A Nanobody Against a Helix-Turn-Helix Protein from Sphingobacterium: A Study in Side-Chain Recognition

The target was a helix-turn-helix protein from Sphingobacterium, studied here as a sequence that may be one domain of it: MEENQSCRCLGQPSESKGCQHHCWFVFLESLKKEILDCKTEIKDLICRKIPDPPVVLVNSKEVCEYAAIAPKTLYRCEKKNMISYHSRTSKGKLYRYEDMVKLKKIYHNLPD

The binder was a nanobody, numbered sequentially along the chain rather than by an antibody scheme, and its starting sequence was: EVQLVESGGGLVQAGGSLRLSCVASGIDLERNLIAWYRQPPGNERDWVATISIFRIQYADSVKGRFTVSRDNAKNTLYLQMNSLEPEDTATYYCWDYDDGIWGQGTLVTVSS

A model of the two together, with the target as the first chain:
């Protein structure tokens, strides 16, 4: 959009009311464009996703060791919906690492 | 306060080796799950390797060529990269899974 044809006031003082209004319009449109460009760049940064780390899975023994809890305690935590397993294999339940970290904080009343 | 700083990047010929460092401040590298990621030019970040208190895991593309190690006295994580290929060209980042913190990255360029 090129609507700056008649304005020659940028870089010079305005000397008339009509020229002053036209130069303000061109200036304001230029400033609006810069603001919109910055808004778009900020939006792109906010919407740009850092790739999620791969899912790291741990078994029940590892959860108990990390959170310093007994296996019976882990079972009770599951019944209370404090943690849920991610998947189940023939060798047992697998949990997400981040869920294990959350469980340790919740169970030991640690700050977030 | 809490930060990760990567270093050791540079230009290396294909088939060469390079060792990256990740120095941690305010983070317990011994207990936290720490990962190496890389971002090839114009592409998304890809997972490279993960070290936790339980195990070290590698992406299939780097298995056998890259080795992660930790020096707890220096609170530093290392990535030893051997048999480098042009496809390994990327900015390499540390990631602290427990705290959700990235380092600033270090550029590795592998020339043919």
């Amino acid at each position: 959009m090129e609507e700056n044809q008649s304005c020659r006031c940028l870089g010079q003082p305005s000397e008339s009311k009509g020229c002053q209004h036209h130069c303000w319009f061109v200036f304001l449109e230029s400033l609006k464009k810069e603001i919109l460009d910055c808004k778009t760049e900020i939006k792109d940064l906010i919407c740009r996703k850092i790739p999620d780390p791969p899912v790291v899975l741990v078994n029940s023994k590892e959860v108990c060791e990390y959170a310093a809890i007994a296996p019976k305690t882990l079972y009770r935590c599951e019944k209370k919906n404090m943690i849920s397993y991610h998947s189940r294999t023939s060798k047992g339940k697998l949990y997400r690492y981040e869920d294990m970290v959350k469980l340790k904080k919740i169970y030991h009343n640690l700050p977030d | 306060e809490v930060q990760l700083v990567e270093s050791g990047g540079g230009l290396v010929q294909a088939g060469g080796s390079l060792r990256l460092s990740c120095v941690a401040s305010g983070i317990d590298l011994e207990r936290n799950l720490i990962a190496w990621y890389r971002q090839p030019p114009g592409n998304e970040r890809d997972w490279v390797a993960t070290i936790s208190i339980f195990r070290i895991q590698y992406a299939d593309s780097v298995k056998g060529r890259f080795t992660v190690s930790r020096d707890n006295a220096k609170n530093t994580l290392y990535l030893q990269m051997n048999s480098l290929e042009p496809e390994d060209t990327a900015t390499y980042y540390c990631w602290d899974y427990d705290d959700g913190i990235w380092g600033q990255g270090t550029l590795v360029t592998v020339s043919s």

The structures and binding effects described here are all computed; none was measured, and none should be taken as an experimental result.

The first variant carried p.Phe54Trp + p.Asp98Asn, in the second and third binding loops (CDR2 and CDR3). Under p.Phe54Trp + p.Asp98Asn, binding to the target was predicted to be better, and this variant became the baseline. The starting design had no reliable modelled placement, so its old contacts could not be compared. In the new model, binder Trp54 lay against target Val58, Glu62, Tyr66 and Met100 and hydrogen-bonded to Glu65. Binder Asn98 packed against target Tyr97 and hydrogen-bonded to it. A plausible reason is that tryptophan offered a larger aromatic surface that could also hydrogen-bond, but the two substitutions were not separated.

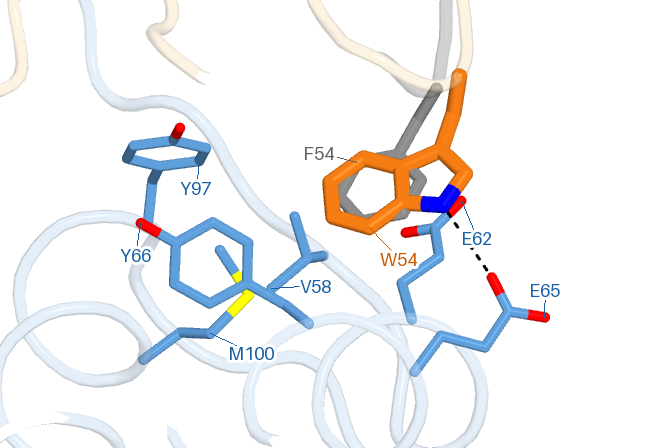
Close-up of p.Phe54Trp, with the old side chain in gray, the new one in orange and target residues Val58, Glu62, Glu65, Tyr66, Tyr97 and Met100 in blue. Only one of the repeated predictions is pictured each time, with dashes for its possible hydrogen bonds; the discussion ignores those that don't recur across predictions.

The next variant combined p.Asp28Thr in CDR1 with p.Tyr97Gln in CDR3. Modeling suggested that, upon p.Asp28Thr + p.Tyr97Gln, the binder retained its affinity for the target, scarcely differing from the baseline, which stayed in place. Position 28 had no lasting contact with the target before or after. Binder Tyr97 had packed on target Pro53, Val56 and Tyr97 and hydrogen-bonded to Glu98; glutamine kept only the hydrogen bond. Elsewhere, binder Trp54 gained packing on target Tyr97, and binder Arg55 gained a hydrogen bond to the backbone of Leu57. These gains may have offset the lost aromatic packing.

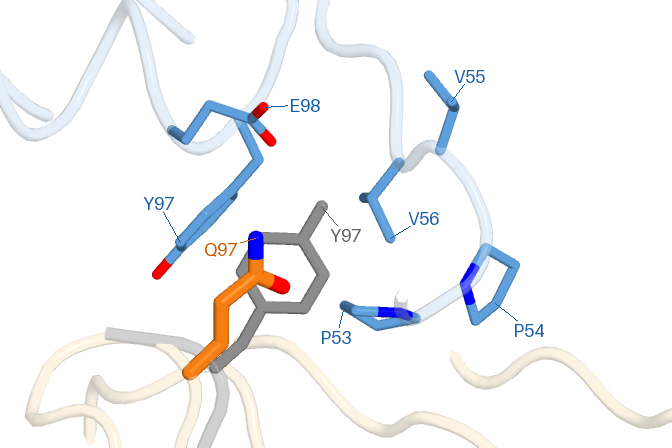
Close-up of p.Tyr97Gln, with target residues Pro53, Pro54, Val55, Val56, Tyr97 and Glu98.

A single substitution in CDR1, p.Leu29Ile, followed. What p.Leu29Ile produced, where the target was concerned, was predicted to be essentially unaltered binding, so the baseline was kept. Neither leucine nor isoleucine at this position held a steady contact with the target. The one recorded shift was elsewhere: binder Arg31 no longer sat close to the like-charged target Lys104. The near-neutral result probably reflects a swap between two similar greasy side chains at a position away from the interface.

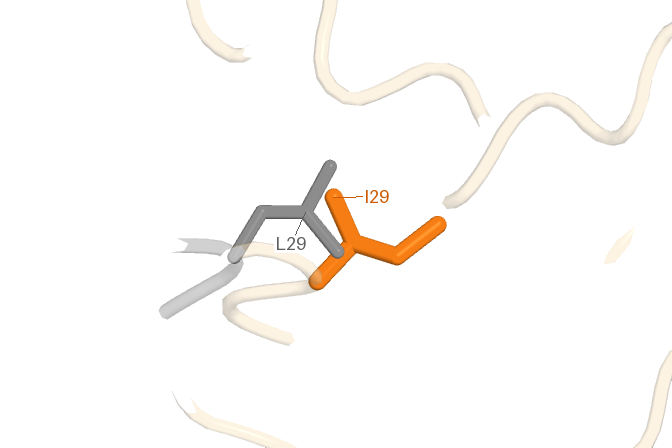
Close-up of p.Leu29Ile, where no target residue is close enough to be drawn.

Another variant paired p.Asn32Met in CDR1 with p.Arg55His in CDR2. I'd call p.Asn32Met + p.Arg55His a loser for binding the target, on the model's prediction, and the baseline was not replaced. In the baseline, binder Asn32 made only marginal contact with target Tyr97, whereas binder Arg55 formed a salt bridge with target Glu62. The new model was too uncertain to show what replaced either contact. Histidine carries a positive charge less dependably than arginine, so a weakened salt bridge is a likely contributor, though the pair leaves the share of each change open.

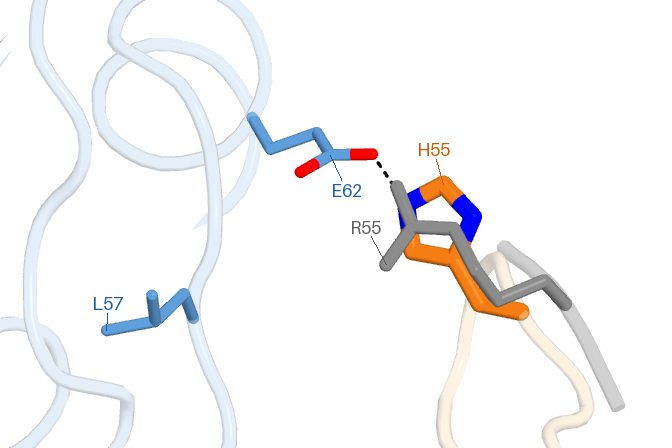
Close-up of p.Arg55His, with target residues Leu57 and Glu62.

Position 55 changed again in p.Arg55Val + p.Asn98Asp, which spanned CDR2 and CDR3. Under p.Arg55Val + p.Asn98Asp, binding to the target was predicted to be worse, and the baseline stood. Binder Arg55 had been salt-bridged to target Glu62, and binder Asn98 had packed on and hydrogen-bonded to target Tyr97. No dependable placement was available for the new side chains. Valine has no charge with which to answer Glu62, which may explain part of the loss; the contribution of aspartate, the residue originally at position 98, cannot be separated from it.

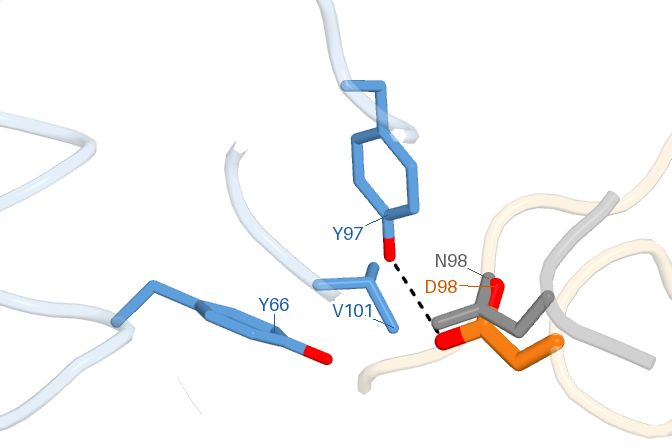
Close-up of p.Asn98Asp, with target residues Tyr66, Tyr97 and Val101.

The following variant joined p.Arg31His in CDR1 to p.Asn98Gln in CDR3. Modeling suggested that, upon p.Arg31His + p.Asn98Gln, the binder lost affinity for the target, and the baseline was retained. Binder Arg31 had packed on target Tyr66, its side chain hydrogen-bonding to that residue's backbone, while its own backbone hydrogen-bonded to target Tyr97. It also lay near Lys104, a like charge. Binder Asn98 had engaged target Tyr97. The variant's contacts could not be modelled reliably. Glutamine is neutral and polar like asparagine but longer, so size may matter at position 98, although the histidine could equally account for the result.

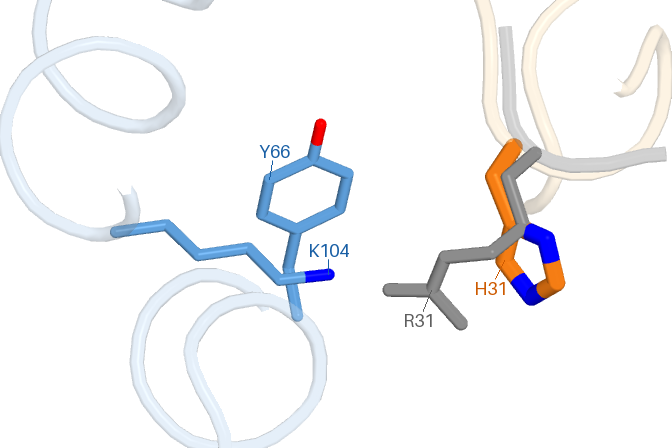
Close-up of p.Arg31His, with target residues Tyr66 and Lys104.

Two hydrophobic contacts were altered together in p.Leu33Phe + p.Tyr97Thr, one in CDR1 and one in CDR3. What p.Leu33Phe + p.Tyr97Thr produced, where the target was concerned, was predicted to be far weaker binding, and the baseline was unchanged. Binder Leu33 had packed on target Val56 and Tyr97, with a backbone hydrogen bond to Tyr97. Binder Tyr97 had covered target Pro53, Val56 and Tyr97 and hydrogen-bonded to Glu98. No trustworthy arrangement emerged for the replacements. Threonine is much smaller than tyrosine and phenylalanine bulkier than leucine, so either change in size could have contributed.

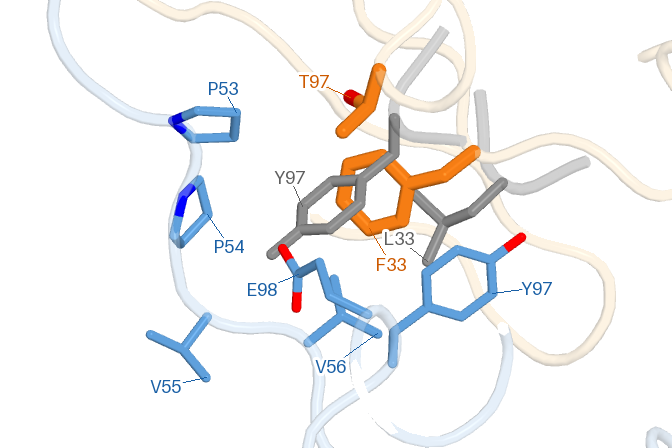
Close-up of p.Leu33Phe + p.Tyr97Thr, with target residues Pro53, Pro54, Val55, Val56, Tyr97 and Glu98.

Position 33 was then changed alone, to glutamine. I'd call p.Leu33Gln a heavy loser for binding the target: predicted binding was far worse than the baseline, which remained. Binder Leu33 had lain against target Val56 and Tyr97, and its backbone had hydrogen-bonded to Tyr97; the model gave no firm account of glutamine's contacts. Here the loss belonged to one substitution. The likely reason is polarity, since glutamine's amide is poorly suited to replace a greasy side chain packed against valine and tyrosine.

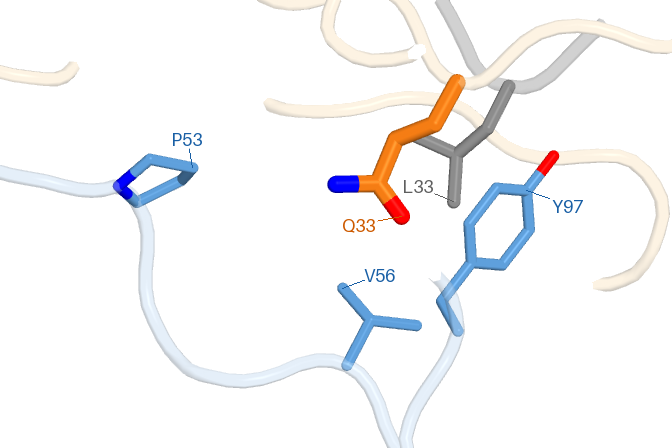
Close-up of p.Leu33Gln, with target residues Pro53, Val56 and Tyr97.

The next pair was p.Arg55Asn in CDR2 and p.Trp95Glu in CDR3. Under p.Arg55Asn + p.Trp95Glu, binding to the target was predicted to be far worse, and the baseline was left as it was. Binder Arg55 had held its salt bridge to target Glu62, while binder Trp95 had packed on target Pro53. The variant had no reliable modelled contacts. Asparagine cannot supply arginine's positive charge, and glutamate replaces a broad aromatic surface with a negative charge. Both changes were plausibly harmful, but the data do not apportion the damage.

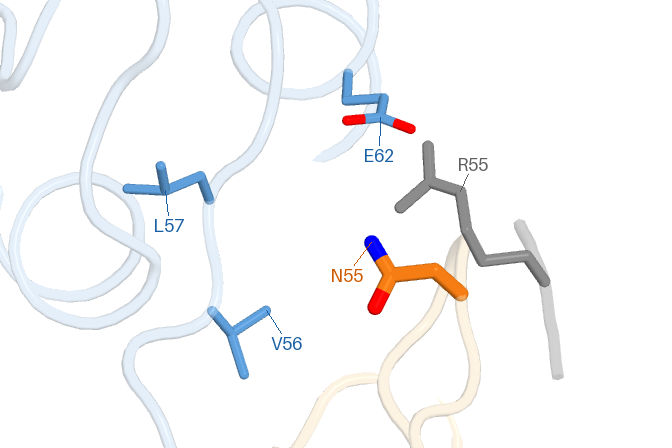
Close-up of p.Arg55Asn, with target residues Val56, Leu57 and Glu62.

Two CDR1 positions changed in p.Arg31Thr + p.Leu33Ile. Modeling suggested that, upon p.Arg31Thr + p.Leu33Ile, the binder lost affinity for the target, so the baseline was kept. The baseline contacts at stake were those of binder Arg31 with target Tyr66 and Tyr97, and those of binder Leu33 with target Val56 and Tyr97. The replacements could not be placed with confidence. Threonine is shorter than arginine and uncharged, which may have cost the contact with Tyr66. Isoleucine keeps leucine's greasy character, but its own effect was not isolated.

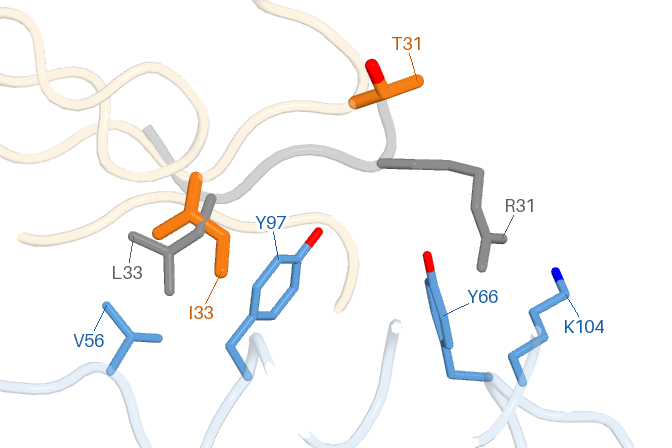
Close-up of p.Arg31Thr + p.Leu33Ile, with target residues Val56, Tyr66, Tyr97 and Lys104.

CDR1 was altered again by p.Asn32Gln + p.Leu33Tyr. What p.Asn32Gln + p.Leu33Tyr produced, where the target was concerned, was predicted to be weaker binding, and the baseline held. Binder Asn32 had only grazed target Tyr97, while binder Leu33 had packed on target Val56 and Tyr97 and used its backbone to hydrogen-bond to Tyr97. No secure model showed the new contacts. Tyrosine is larger than leucine and brings a polar hydroxyl, so a poor fit at position 33 is a reasonable suspicion, not an isolated effect.

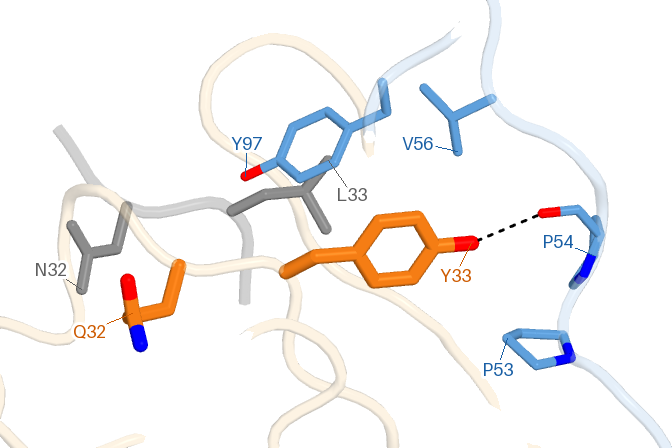
Close-up of p.Asn32Gln + p.Leu33Tyr, with target residues Pro53, Pro54, Val56 and Tyr97.

The p.Tyr97Gln substitution returned, now beside p.Gln57Met in CDR2. I'd call p.Gln57Met + p.Tyr97Gln a winner for binding the target, by prediction, and it became the new baseline. Binder Gln57 had no steady target contact; Met57 lightly touched target Val55 and Val56. Binder Gln97 kept only slight contact with Pro53 and Glu98, giving up tyrosine's packing and hydrogen bond. Binder Arg55 gained a hydrogen bond to the backbone of Leu57, while binder Arg45 lost packing on Pro51. Since p.Tyr97Gln had been about neutral beside p.Asp28Thr, greasy Met57 may have helped, but it was never tested alone.

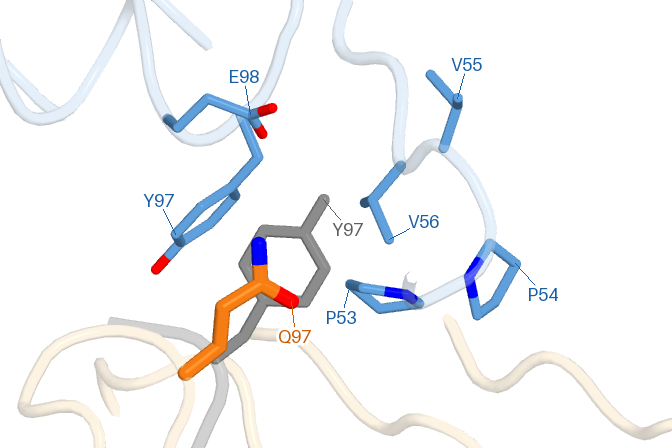
Close-up of p.Tyr97Gln, with target residues Pro53, Pro54, Val55, Val56, Tyr97 and Glu98.

A lone CDR3 substitution, p.Trp95Phe, came next. Under p.Trp95Phe, binding to the target was predicted to be worse, and the baseline did not change. Binder Trp95 had packed on target Pro53; Phe95 made no steady contact. Binder Ser52 gained packing on target Tyr97, but binder Leu33 lost its backbone hydrogen bond to that residue, and Arg31 was no longer close to Lys104. Phenylalanine is aromatic but smaller than tryptophan, which probably explains the lost contact with the proline.

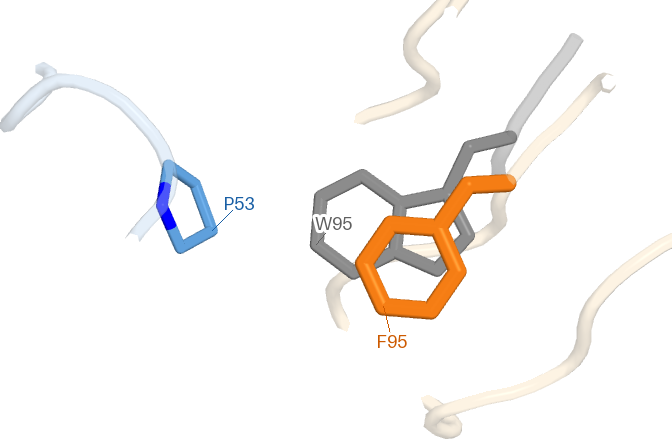
Close-up of p.Trp95Phe, with target residue Pro53.

Position 98 was next changed on its own, to glutamate. Modeling suggested that, upon p.Asn98Glu, the binder lost affinity for the target, and the baseline persisted. Binder Asn98 had packed on and hydrogen-bonded to target Tyr97; Glu98 packed on target Val101 instead. Binder Ser52 gained packing on target Tyr97, but Leu33's backbone hydrogen bond to Tyr97 and Trp54's hydrogen bond to Glu65 disappeared. Glutamate is longer than asparagine and negatively charged, a likely reason it did not take over the same role.

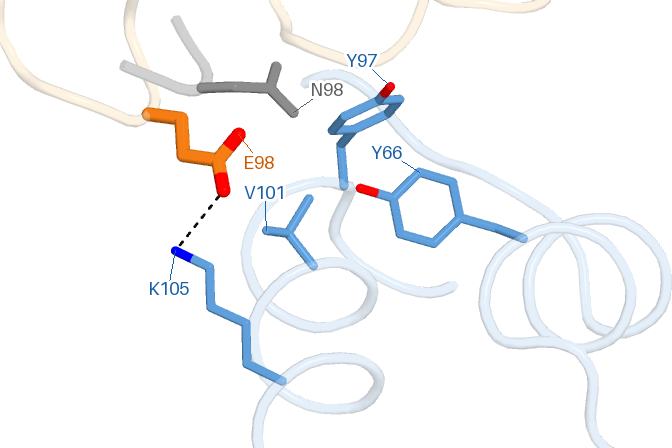
Close-up of p.Asn98Glu, with target residues Tyr66, Tyr97, Val101 and Lys105.

Another CDR1 pair was p.Arg31Met + p.Leu33Phe. What p.Arg31Met + p.Leu33Phe produced, where the target was concerned, was predicted to be far weaker binding, and the baseline was not displaced. The backbones of binder Arg31 and Leu33 had both hydrogen-bonded to target Tyr97, and Leu33 had also packed on Val56 and Tyr97. The variant lacked a dependable model. Methionine removed the like charge near target Lys104, yet any relief was evidently outweighed. Phenylalanine's extra bulk may have been unwelcome, but the pair does not prove it.

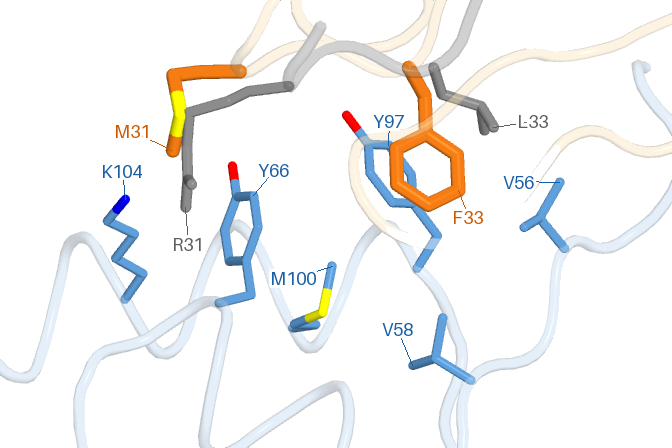
Close-up of p.Arg31Met + p.Leu33Phe, with target residues Val56, Val58, Tyr66, Tyr97, Met100 and Lys104.

In CDR2, p.Ile53Met was tried alone. I'd call p.Ile53Met a winner for binding the target, and by a large predicted margin; it became the new baseline. Binder Ile53 had packed on target Tyr66, whereas Met53 made only faint contact with Glu65 and Tyr66. The contacts therefore do not explain the improvement: the visible packing became lighter while predicted binding became far better.

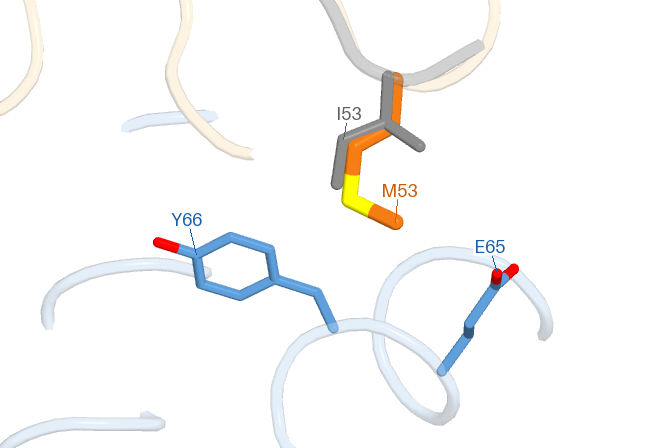
Close-up of p.Ile53Met, with target residues Glu65 and Tyr66.

The next variant, p.Trp54Lys + p.Asn98Leu, altered CDR2 and CDR3. Under p.Trp54Lys + p.Asn98Leu, binding to the target was predicted to be far worse, and the baseline was retained. Binder Trp54 had packed on target Val58, Glu62, Tyr66 and Met100 and hydrogen-bonded to Glu65. Binder Asn98 had packed on target Tyr97 and hydrogen-bonded to both Tyr66 and Tyr97. No reliable contacts were modelled for the replacements. Lysine lacks tryptophan's aromatic surface and leucine cannot make asparagine's side-chain hydrogen bonds, so both losses probably mattered.

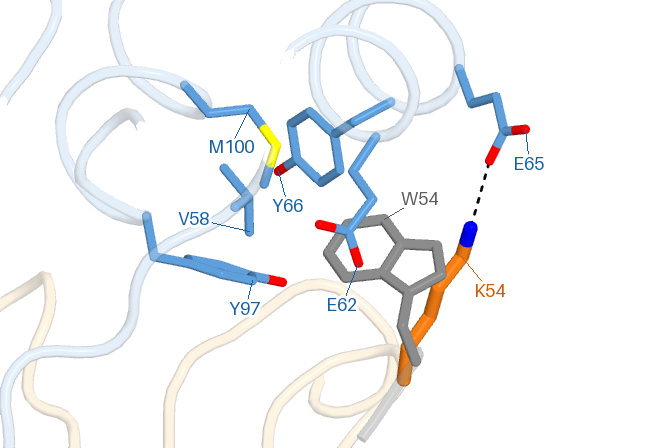
Close-up of p.Trp54Lys, with target residues Val58, Glu62, Glu65, Tyr66, Tyr97 and Met100.

The best design overall was the p.Ile53Met variant, which also carried p.Phe54Trp, p.Gln57Met, p.Tyr97Gln and p.Asp98Asn. It was predicted to bind far better than the start, with moderate confidence in its modelled interface: EVQLVESGGGLVQAGGSLRLSCVASGIDLERNLIAWYRQPPGNERDWVATISMWRIMYADSVKGRFTVSRDNAKNTLYLQMNSLEPEDTATYYCWDQNDGIWGQGTLVTVSS

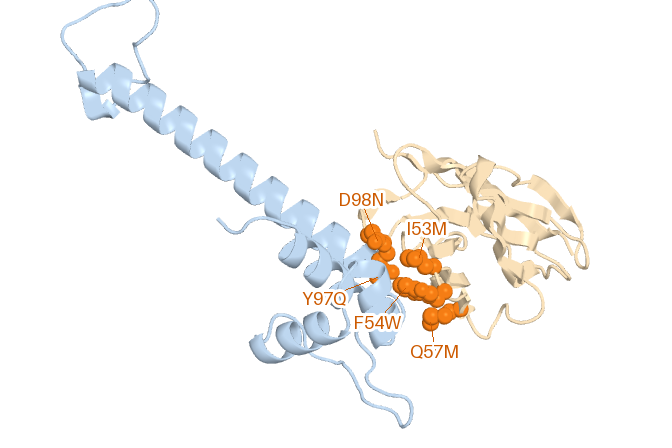
The whole final complex, with the target in pale blue, the binder in pale orange and the side chains that differ from the start as orange spheres.

Taken together, the predictions favor a binder that meets this target's helical residues and its proline- and valine-rich loop with a few well-matched side chains. At position 54, they favor tryptophan, which covers target Val58, Glu62, Tyr66 and Met100 and hydrogen-bonds to Glu65. At position 33, they favor leucine against Val56 and Tyr97; glutamine alone was far worse, while phenylalanine, isoleucine and tyrosine failed only in pairs. At position 95, they favor tryptophan on Pro53, since even phenylalanine was worse.

Asparagine was the best choice tried at position 98, beside Tyr66 and Tyr97. Glutamate was worse alone, and aspartate, glutamine and leucine were worse in combination. Arginine at position 55 suits the negative charge of Glu62, and arginine at position 31 reaches Tyr66 and Tyr97 despite nearby Lys104; every replacement of either was predicted to be worse, though always alongside another change. Methionine is favored at position 53 for reasons the contacts do not show, and at position 57 more tentatively. Position 97 tolerated glutamine, and position 29 tolerated isoleucine. The changes to avoid first are a polar residue at 33, a smaller aromatic at 95 and an acidic residue at 98.